The target was a PF12646 domain protein from Eubacteriales, and the sequence used may represent only one domain of it: MVLLYRLTEDTELGKSAIEAFSRAGIPCRHVAQEQLGETVGALASASPEGKSYDGEVPERSAMVFSGFTSNRLDQVLNRLHSVDPRNQAMKAVVTETNRTWAFGELLHELTREREAIRRQLQEQQDKAKAGQEQSE

The binder was a nanobody (VHH) of 120 residues, with the starting sequence: QVQLVESGGALVQPGGSLRLSCAASGFIPDYRIDSWYRQAPGKEREWVAAITSSSGRTSYEDSVKGRFTISRDDARNTVYLQMNSLKPEDTAVYYCARSSSVLSPDDDYWGQGTQVTVSS

The two are predicted to dock like this:
Amino acid sequence: MVLLYRLTEDTELGKSAIEAFSRAGIPCRHVAQEQLGETVGALASASPEGKSYDGEVPERSAMVFSGFTSNRLDQVLNRLHSVDPRNQAMKAVVTETNRTWAFGELLHELTREREAIRRQLQEQQDKAKAGQEQSE
Amino acid sequence: QVQLVESGGALVQPGGSLRLSCAASGFIPDYRIDSWYRQAPGKEREWVAAITSSSGRTSYEDSVKGRFTISRDDARNTVYLQMNSLKPEDTAVYYCARSSSVLSPDDDYWGQGTQVTVSS
């Protein structure tokens, strides 16, 4: 199943994602802003405990996958390249580590991961340019 | 390529304390999740604790909360598991593991394990 944050039928990406998951037989569950205090595990199990959230509200959309094998996840992510080609939605898997986190806290960690990946790719590009200039 | 090496496993009496270390070498990504797992003889491997590199957020399995503390030393590239109030049921081989992505359901790298025995 997949948890969807800020991906509803009111958004272009939300419509496309929901349709793609429905066609693949993958159940979806929406996470409302009021549910950001619920743990990832409670939301994935449809067992919310009514926990409030007092942190900063994440603004970027997200998809959080639960109960997938590595092979099944790879298949879904490959198909999602056509649905979200600009990688606008953040993507994560429910794990033993993060299932105890508040959902809003998971989304903040995803933002940090996304930023770290951007920095590492930029550093690799800068090193490649420096190496090329030395060769010339 | 990352290499993880555990140390500090020993025989201790119930109620004792022990600190495990997991030294990392090789490429260190900016974002990573470091975890401890344990496996008792004849049982499945179970998750024990984790820490994120970004925020230092910690998570614990219920049976170890309040007794175990995960921490890290970035200067030494080492993750620690401080185990207090040890019980016979904590007897296991303890493994450290690392994931470099929140999109992976499995950890990417594993250590060889270190034996912890809690016995009278």
């Amino acid at each position: 199943m997949v948890l969807l944050y800020r991906l509803t039928e009111d958004t272009e990406l939300g419509k496309s994602a929901i349709e793609a998951f429905s066609r693949a037989g993958i159940p979806c569950r929406h996470v409302a802003q009021e549910q950001l205090g619920e743990t990832v595990g409670a939301l994935a199990s449809a067992s919310p405990e009514g926990k409030s959230y007092d942190g900063e509200v994440p603004e970027r959309s997200a998809m959080v996958f639960s109960g997938f094998t590595s092979n099944r996840l790879d298949q879904v992510l490959n198909r999602l390249h056509s649905v979200d080609p600009r990688n606008q939605a953040m993507k994560a898997v429910v794990t033993e580590t993060n299932r105890t986190w508040a959902f809003g806290e998971l989304l903040h960690e995803l933002t940090r991961e996304r930023e770290a990946i951007r920095r590492q790719l930029q550093e690799q590009q800068d090193k490649a340019k420096a190496g090329q200039e030395q060769s010339e | 390529q990352v290499q993880l090496v555990e140390s500090g496993g020993a025989l201790v009496q119930p109620g004792g304390s022990l600190r495990l270390s997991c030294a990392a070498s090789g490429f260190i990504p900016d974002y990573r999740i470091d975890s401890w797992y344990r496996q008792a003889p004849g049982k499945e491997r179970e998750w024990v604790a984790a820490i994120t590199s970004s925020s230092g957020r910690t998570s614990y399995e219920d049976s170890v909360k309040g007794r175990f503390t995960i921490s890290r030393d970035d200067a030494r590239n080492t993750v620690y598991l401080q185990m207090n109030s040890l019980k016979p049921e904590d007897t296991a081989v303890y493994y450290c593991a690392r994931s470099s992505s929140v999109l992976s359901p499995d950890d990417d790298y594993w250590g060889q394990g270190t034996q912890v025995t809690v016995s009278s």

Residues are numbered sequentially along each chain, not by an antibody scheme. The site on the target comprised a helical stretch from E105 to Q124, a loop region from T95 to W101, the strand K91 to V93, and a neighbouring patch including F65, S70, L73 and L77. All structures and binding effects described here came from computation rather than measurement. Each step altered the binder and was compared with the parent sequence, the best design up to that point.

The first step substituted D to R at position 30, in CDR1, and came out behind in the prediction. D30 had formed a salt bridge with target R119 and rested against Q120. The variant could not be placed on the target with confidence, so its contacts were unknown. Losing the salt bridge may have been more than this starting interface could absorb.

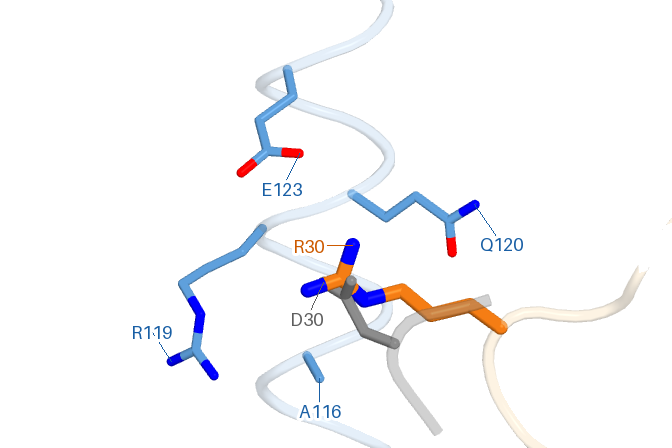
D to R at position 30, with the old side chain in gray, the new one in orange, and target A116, R119, Q120 and E123 in blue. Only one of the repeated predictions is pictured each time, with dashes for its possible hydrogen bonds; only those that persist from model to model count as bonds in the text.

Substituting Y to N at position 31, also in CDR1, put the design behind the parent sequence. The tyrosine had hydrogen-bonded to target E109 and lain against E113, whereas the variant had no reliable binding geometry. Asparagine can also donate hydrogen bonds, but it probably lacked the reach and broad surface of the ring.

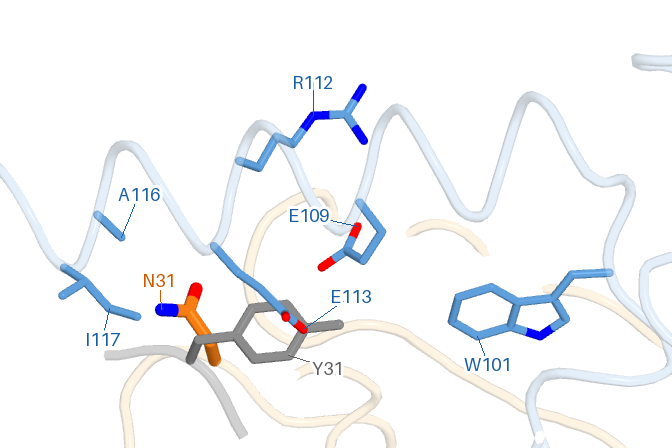
Y to N at position 31, shown with target E109, R112, E113 and A116.

The next step combined D to Y at position 30 with S to H at position 101, in CDR3, and the pair fell behind in the prediction. Tyrosine removed the charge that had paired with target R119, while histidine replaced a serine that only grazed target E113. With no dependable model of the complex, the loss could not be assigned to either substitution.

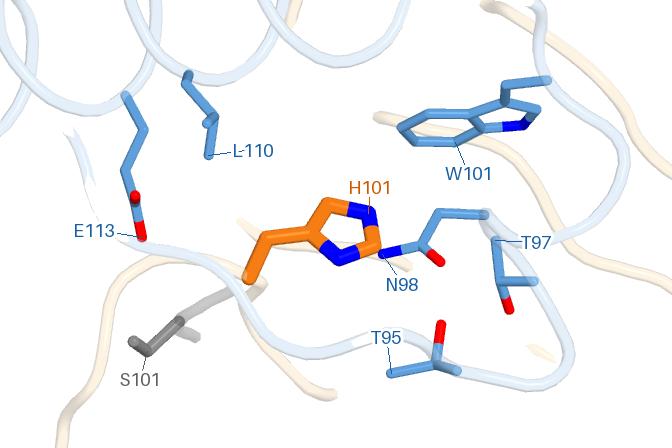
S to H at position 101, overlaid on the earlier design's pose, with target T95, N98, W101 and E113.

Tested alone, S to H at position 101 also came out behind. The binder's placement was again uncertain, so histidine was unfavourable even with D30 intact. The serine had made little contact, but that did not necessarily mean there was room for a ring beside the target loop.

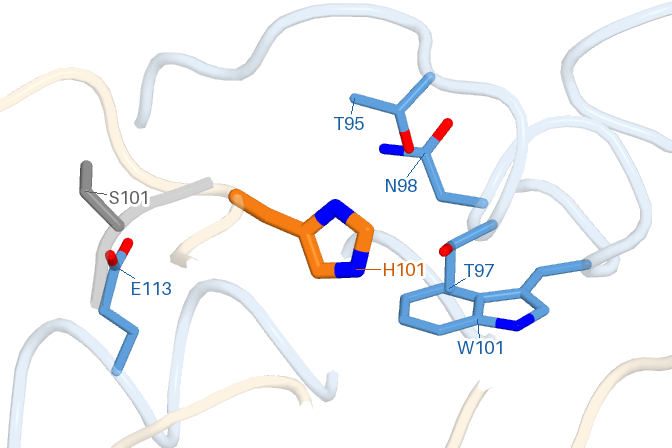
S to H at position 101, overlaid on the earlier design's pose, with target T97, N98, W101 and E113.

In CDR2, S to Y at position 55 left the design trailing the parent sequence. S55 had hydrogen-bonded to target E109, and no trustworthy arrangement emerged for the variant. Tyrosine retains a hydroxyl but holds it much farther from the backbone, plausibly too far to serve the same carboxylate.

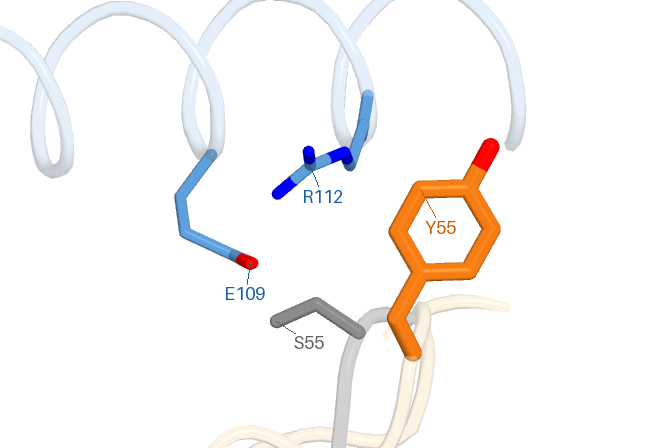
S to Y at position 55, beside target E109 and R112.

With R to K at position 57, in CDR2, the prediction came out about level, and the parent sequence was retained. Like arginine, lysine lay against target W101 and E105 and formed a salt bridge with the latter. A long side chain ending in a positive charge therefore seemed sufficient, with no special need for the guanidinium group.

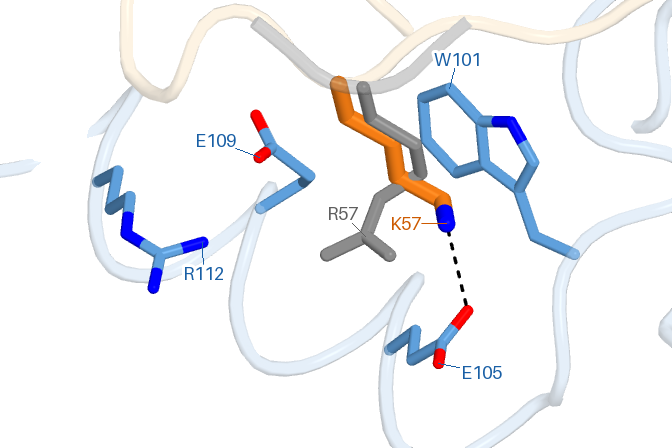
R to K at position 57, with target W101, E105, E109 and R112.

At the same site, R to D at position 57 came out behind. The complex could not be modelled confidently, but aspartate would offer a like charge to target E105 and little surface to W101. Together with the lysine result, this suggested that positive charge, length or both mattered here.

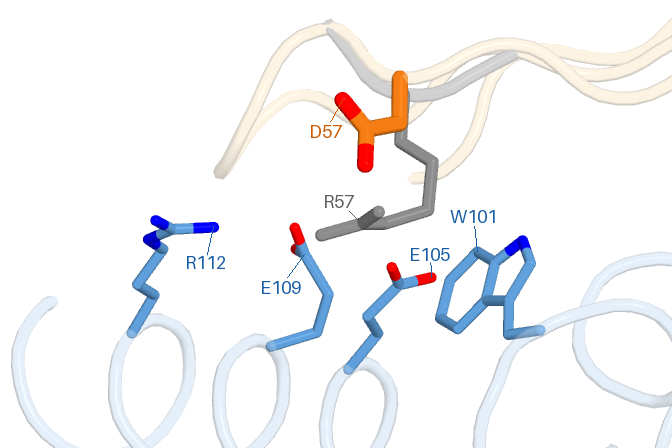
R to D at position 57, superimposed on the earlier design's pose, near target W101 and E105.

Pairing S to Y at position 35, in CDR1, with A to S at position 50, in CDR2, placed the design behind in the prediction. A50 had sat against target T97, which S35 only brushed. The new contacts could not be established; either extra bulk or extra polarity near that threonine might have been responsible.

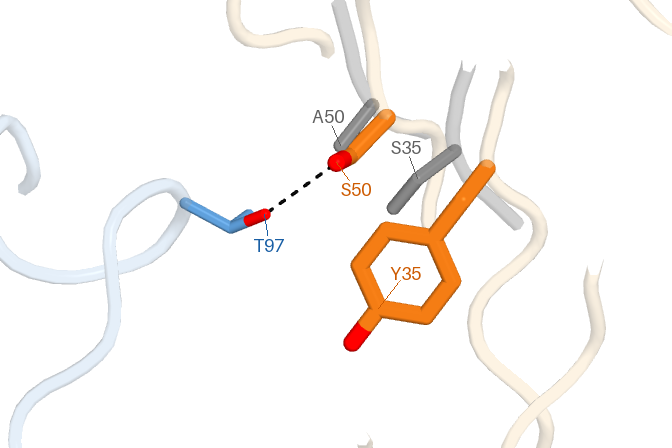
A to S at position 50 and S to Y at position 35, around target T97.

A step joining F to V at position 27, in CDR1, to S to G at position 59, in CDR2, likewise fell behind. F27 had made only glancing contact with target Q120, while S59 had hydrogen-bonded to target W101 and the backbone of T97. Removal of the serine hydroxyl was a plausible cause, although the variant's geometry was unresolved and the substitutions were not separated.

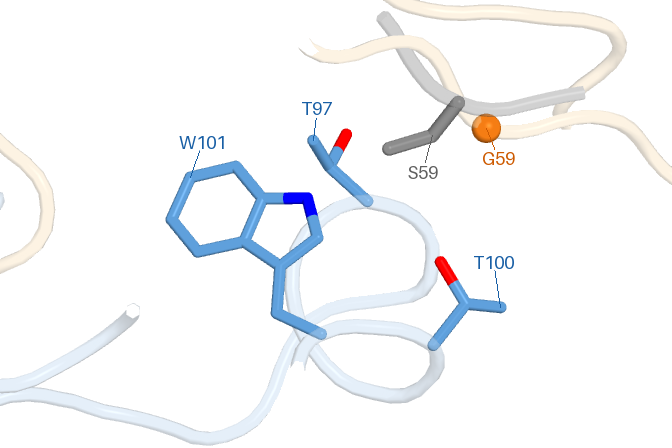
S to G at position 59, with target T97, T100 and W101.

Within CDR2, A to V at position 50 together with S to T at position 54 came out behind the parent sequence. The alanine had contacted target T97, and the serine had hydrogen-bonded to target E109 while leaning on R112. No reliable complex was obtained. Both replacements branch close to the backbone, so either could have crowded a closely fitting surface.

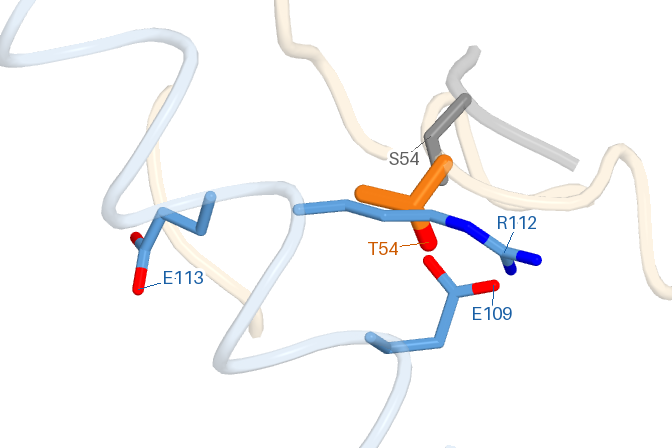
S to T at position 54, laid over the earlier design's pose, with target E109, R112 and E113.

In CDR3, V to L at position 102 came out far ahead in the prediction, and this variant became the parent sequence. Valine had rested against target A92 and L110. Leucine gave up A92 but reached target W101, L106, E109, L110 and E113, while its backbone kept the hydrogen bonds to the V93 backbone and to E113. The longer side chain, branching one carbon farther out, appeared to fill a largely hydrophobic recess between the target's loop and helix. Elsewhere, binder S55 gained contact with target R112 and binder L103 with target F65, although the framework residue W47 lost its hydrogen bond to target T97.

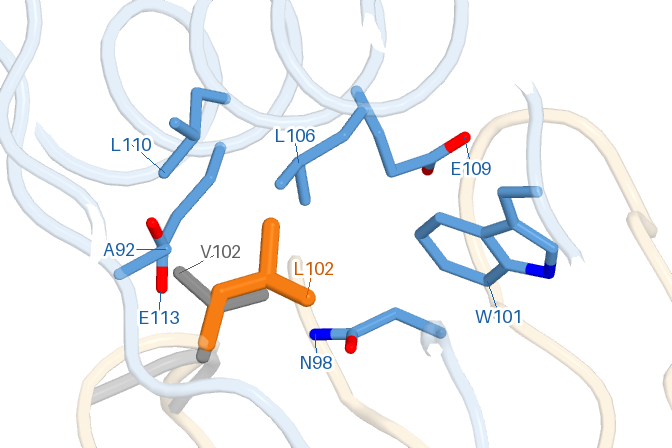
V to L at position 102, among target A92, W101, L106, E109, L110 and E113.

On this background, L to Q at position 103, in CDR3, fell behind. Leucine had nestled among target F65, L73, L77, K91 and A92, of which glutamine retained only K91. Binder S55 also lost its contact with target R112. A polar amide was presumably a poor match for this mostly nonpolar patch, despite its similar size.

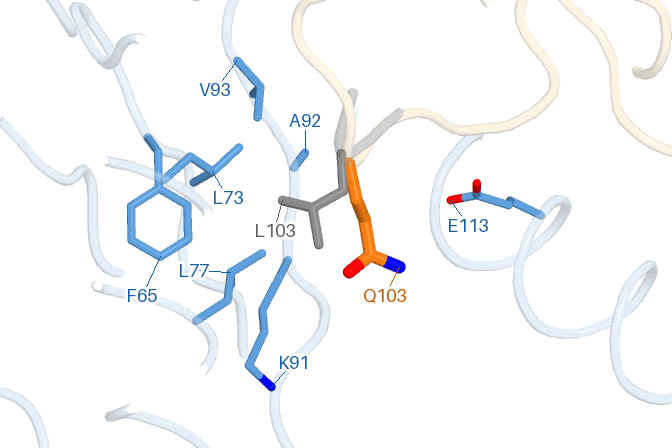
L to Q at position 103, with target F65, L73, L77, K91 and A92.

Substituting L to K at position 103 left the design far behind in the prediction. Lysine also touched only target K91. Binder S55 lost contact with target R112 and binder S59 lost its hydrogen bond to the target T97 backbone, although binder W47 regained its bond to T97. A charge is generally harder to bury than an amide, which may explain the larger penalty.

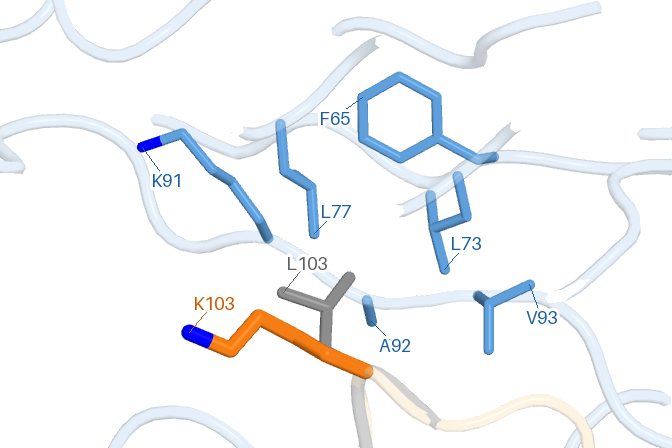
L to K at position 103, with target F65, L73, L77 and K91.

When D to E at position 30 was combined with L to V at position 103, the design came out far behind. Glutamate kept the salt bridge with target R119 and touched A116, but lost the packing and backbone hydrogen bond with Q120. Valine still contacted target L77, K91 and A92 and added a backbone hydrogen bond with K91, yet no longer reached F65 or L73. The backbone pairing with target V93 shifted from binder L102 to S101, which also bonded to target N98, and binder Y31 gained contact with target R112. Meanwhile, binder L102 lost target W101, and binder S59 lost its bond to the target T97 backbone. The shorter valine may have drawn CDR3 out of register, but its effect was not isolated.

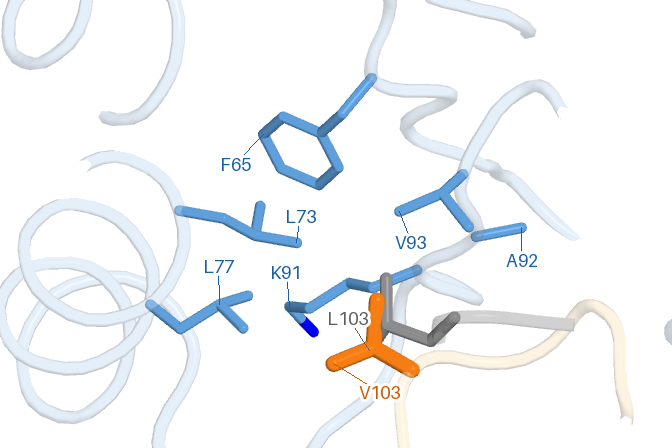
L to V at position 103, with target F65, L73, L77, K91, A92 and V93.

Farther along CDR3, D to R at position 106 came out behind the parent sequence. Aspartate had hydrogen-bonded to target S70, which arginine scarcely contacted. Binder P105 also lost contact with target V93, while binder W47 recovered its hydrogen bond to target T97. A short hydrogen-bond acceptor seemed better suited to this position than a long cation.

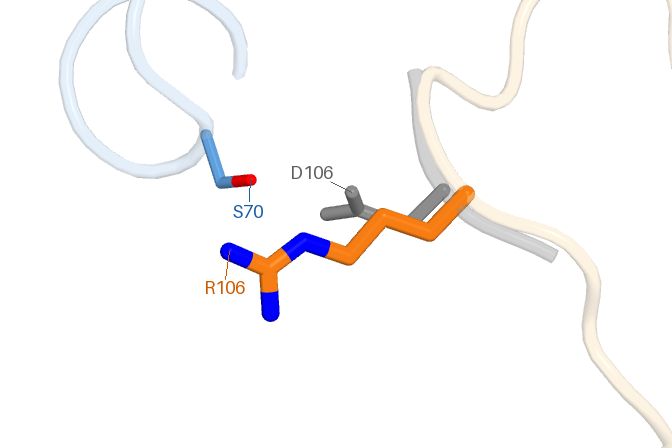
D to R at position 106, beside target S70.

Combining D to R at position 30 with D to P at position 107, in CDR3, put the design ahead in the prediction, and both substitutions were kept. D30 had paired with target R119 but lain near the like-charged E123. Arginine reversed this arrangement, forming a salt bridge with E123 while sitting near the positive R119. It preserved the backbone hydrogen bond to target Q120 and stretched along A116, R119, Q120 and E123. Neither residue at position 107 contacted the target consistently, so contacts could not explain any contribution from proline, though it might have stiffened the loop. Arginine alone had fallen behind in the first step. Its acceptance here may therefore have depended on binder L102, P107 or both, and neither new substitution could be credited separately.

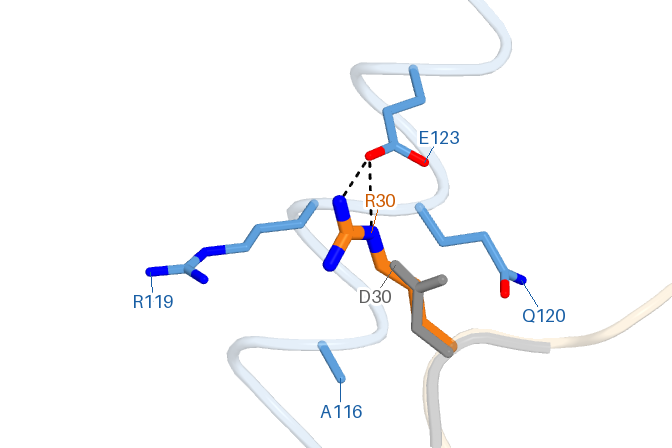
D to R at position 30, alongside target A116, R119, Q120 and E123.

The best design overall carried D to R at position 30, V to L at position 102 and D to P at position 107. It came out far ahead of the starting design in the prediction, with a confidently modelled interface, and had the sequence: QVQLVESGGALVQPGGSLRLSCAASGFIPRYRIDSWYRQAPGKEREWVAAITSSSGRTSYEDSVKGRFTISRDDARNTVYLQMNSLKPEDTAVYYCARSSSLLSPDPDYWGQGTQVTVSS

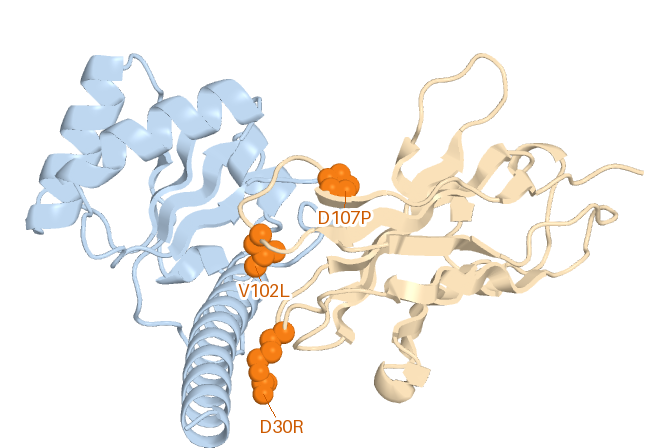
The whole final complex, with the target in pale blue, the binder in pale orange, and side chains that differ from the start as orange spheres.

Taken together, the predictions favoured a binder anchored by hydrophobic side chains in CDR3. Leucine at position 102 reached target W101, L106 and L110 while pairing with the V93 backbone, and leucine at position 103 covered target F65, L73 and L77. Around this core, they favoured tyrosine at position 31 and serines at 54 and 55 facing target E109, arginine or lysine at 57 facing target E105, and aspartate over arginine at 106. Binder W47, A50 and S59 held the target loop at T97, although the evidence for positions 50, 54 and 59 came only from paired substitutions and W47 was never varied. Arginine at position 30 suited the target helix near E123, but was favoured only in the company of binder L102 and P107. The predictions disfavoured polar or charged residues at position 103, an acid at 57, the shorter asparagine at 31, and rings in place of the small serines at 55 and 101.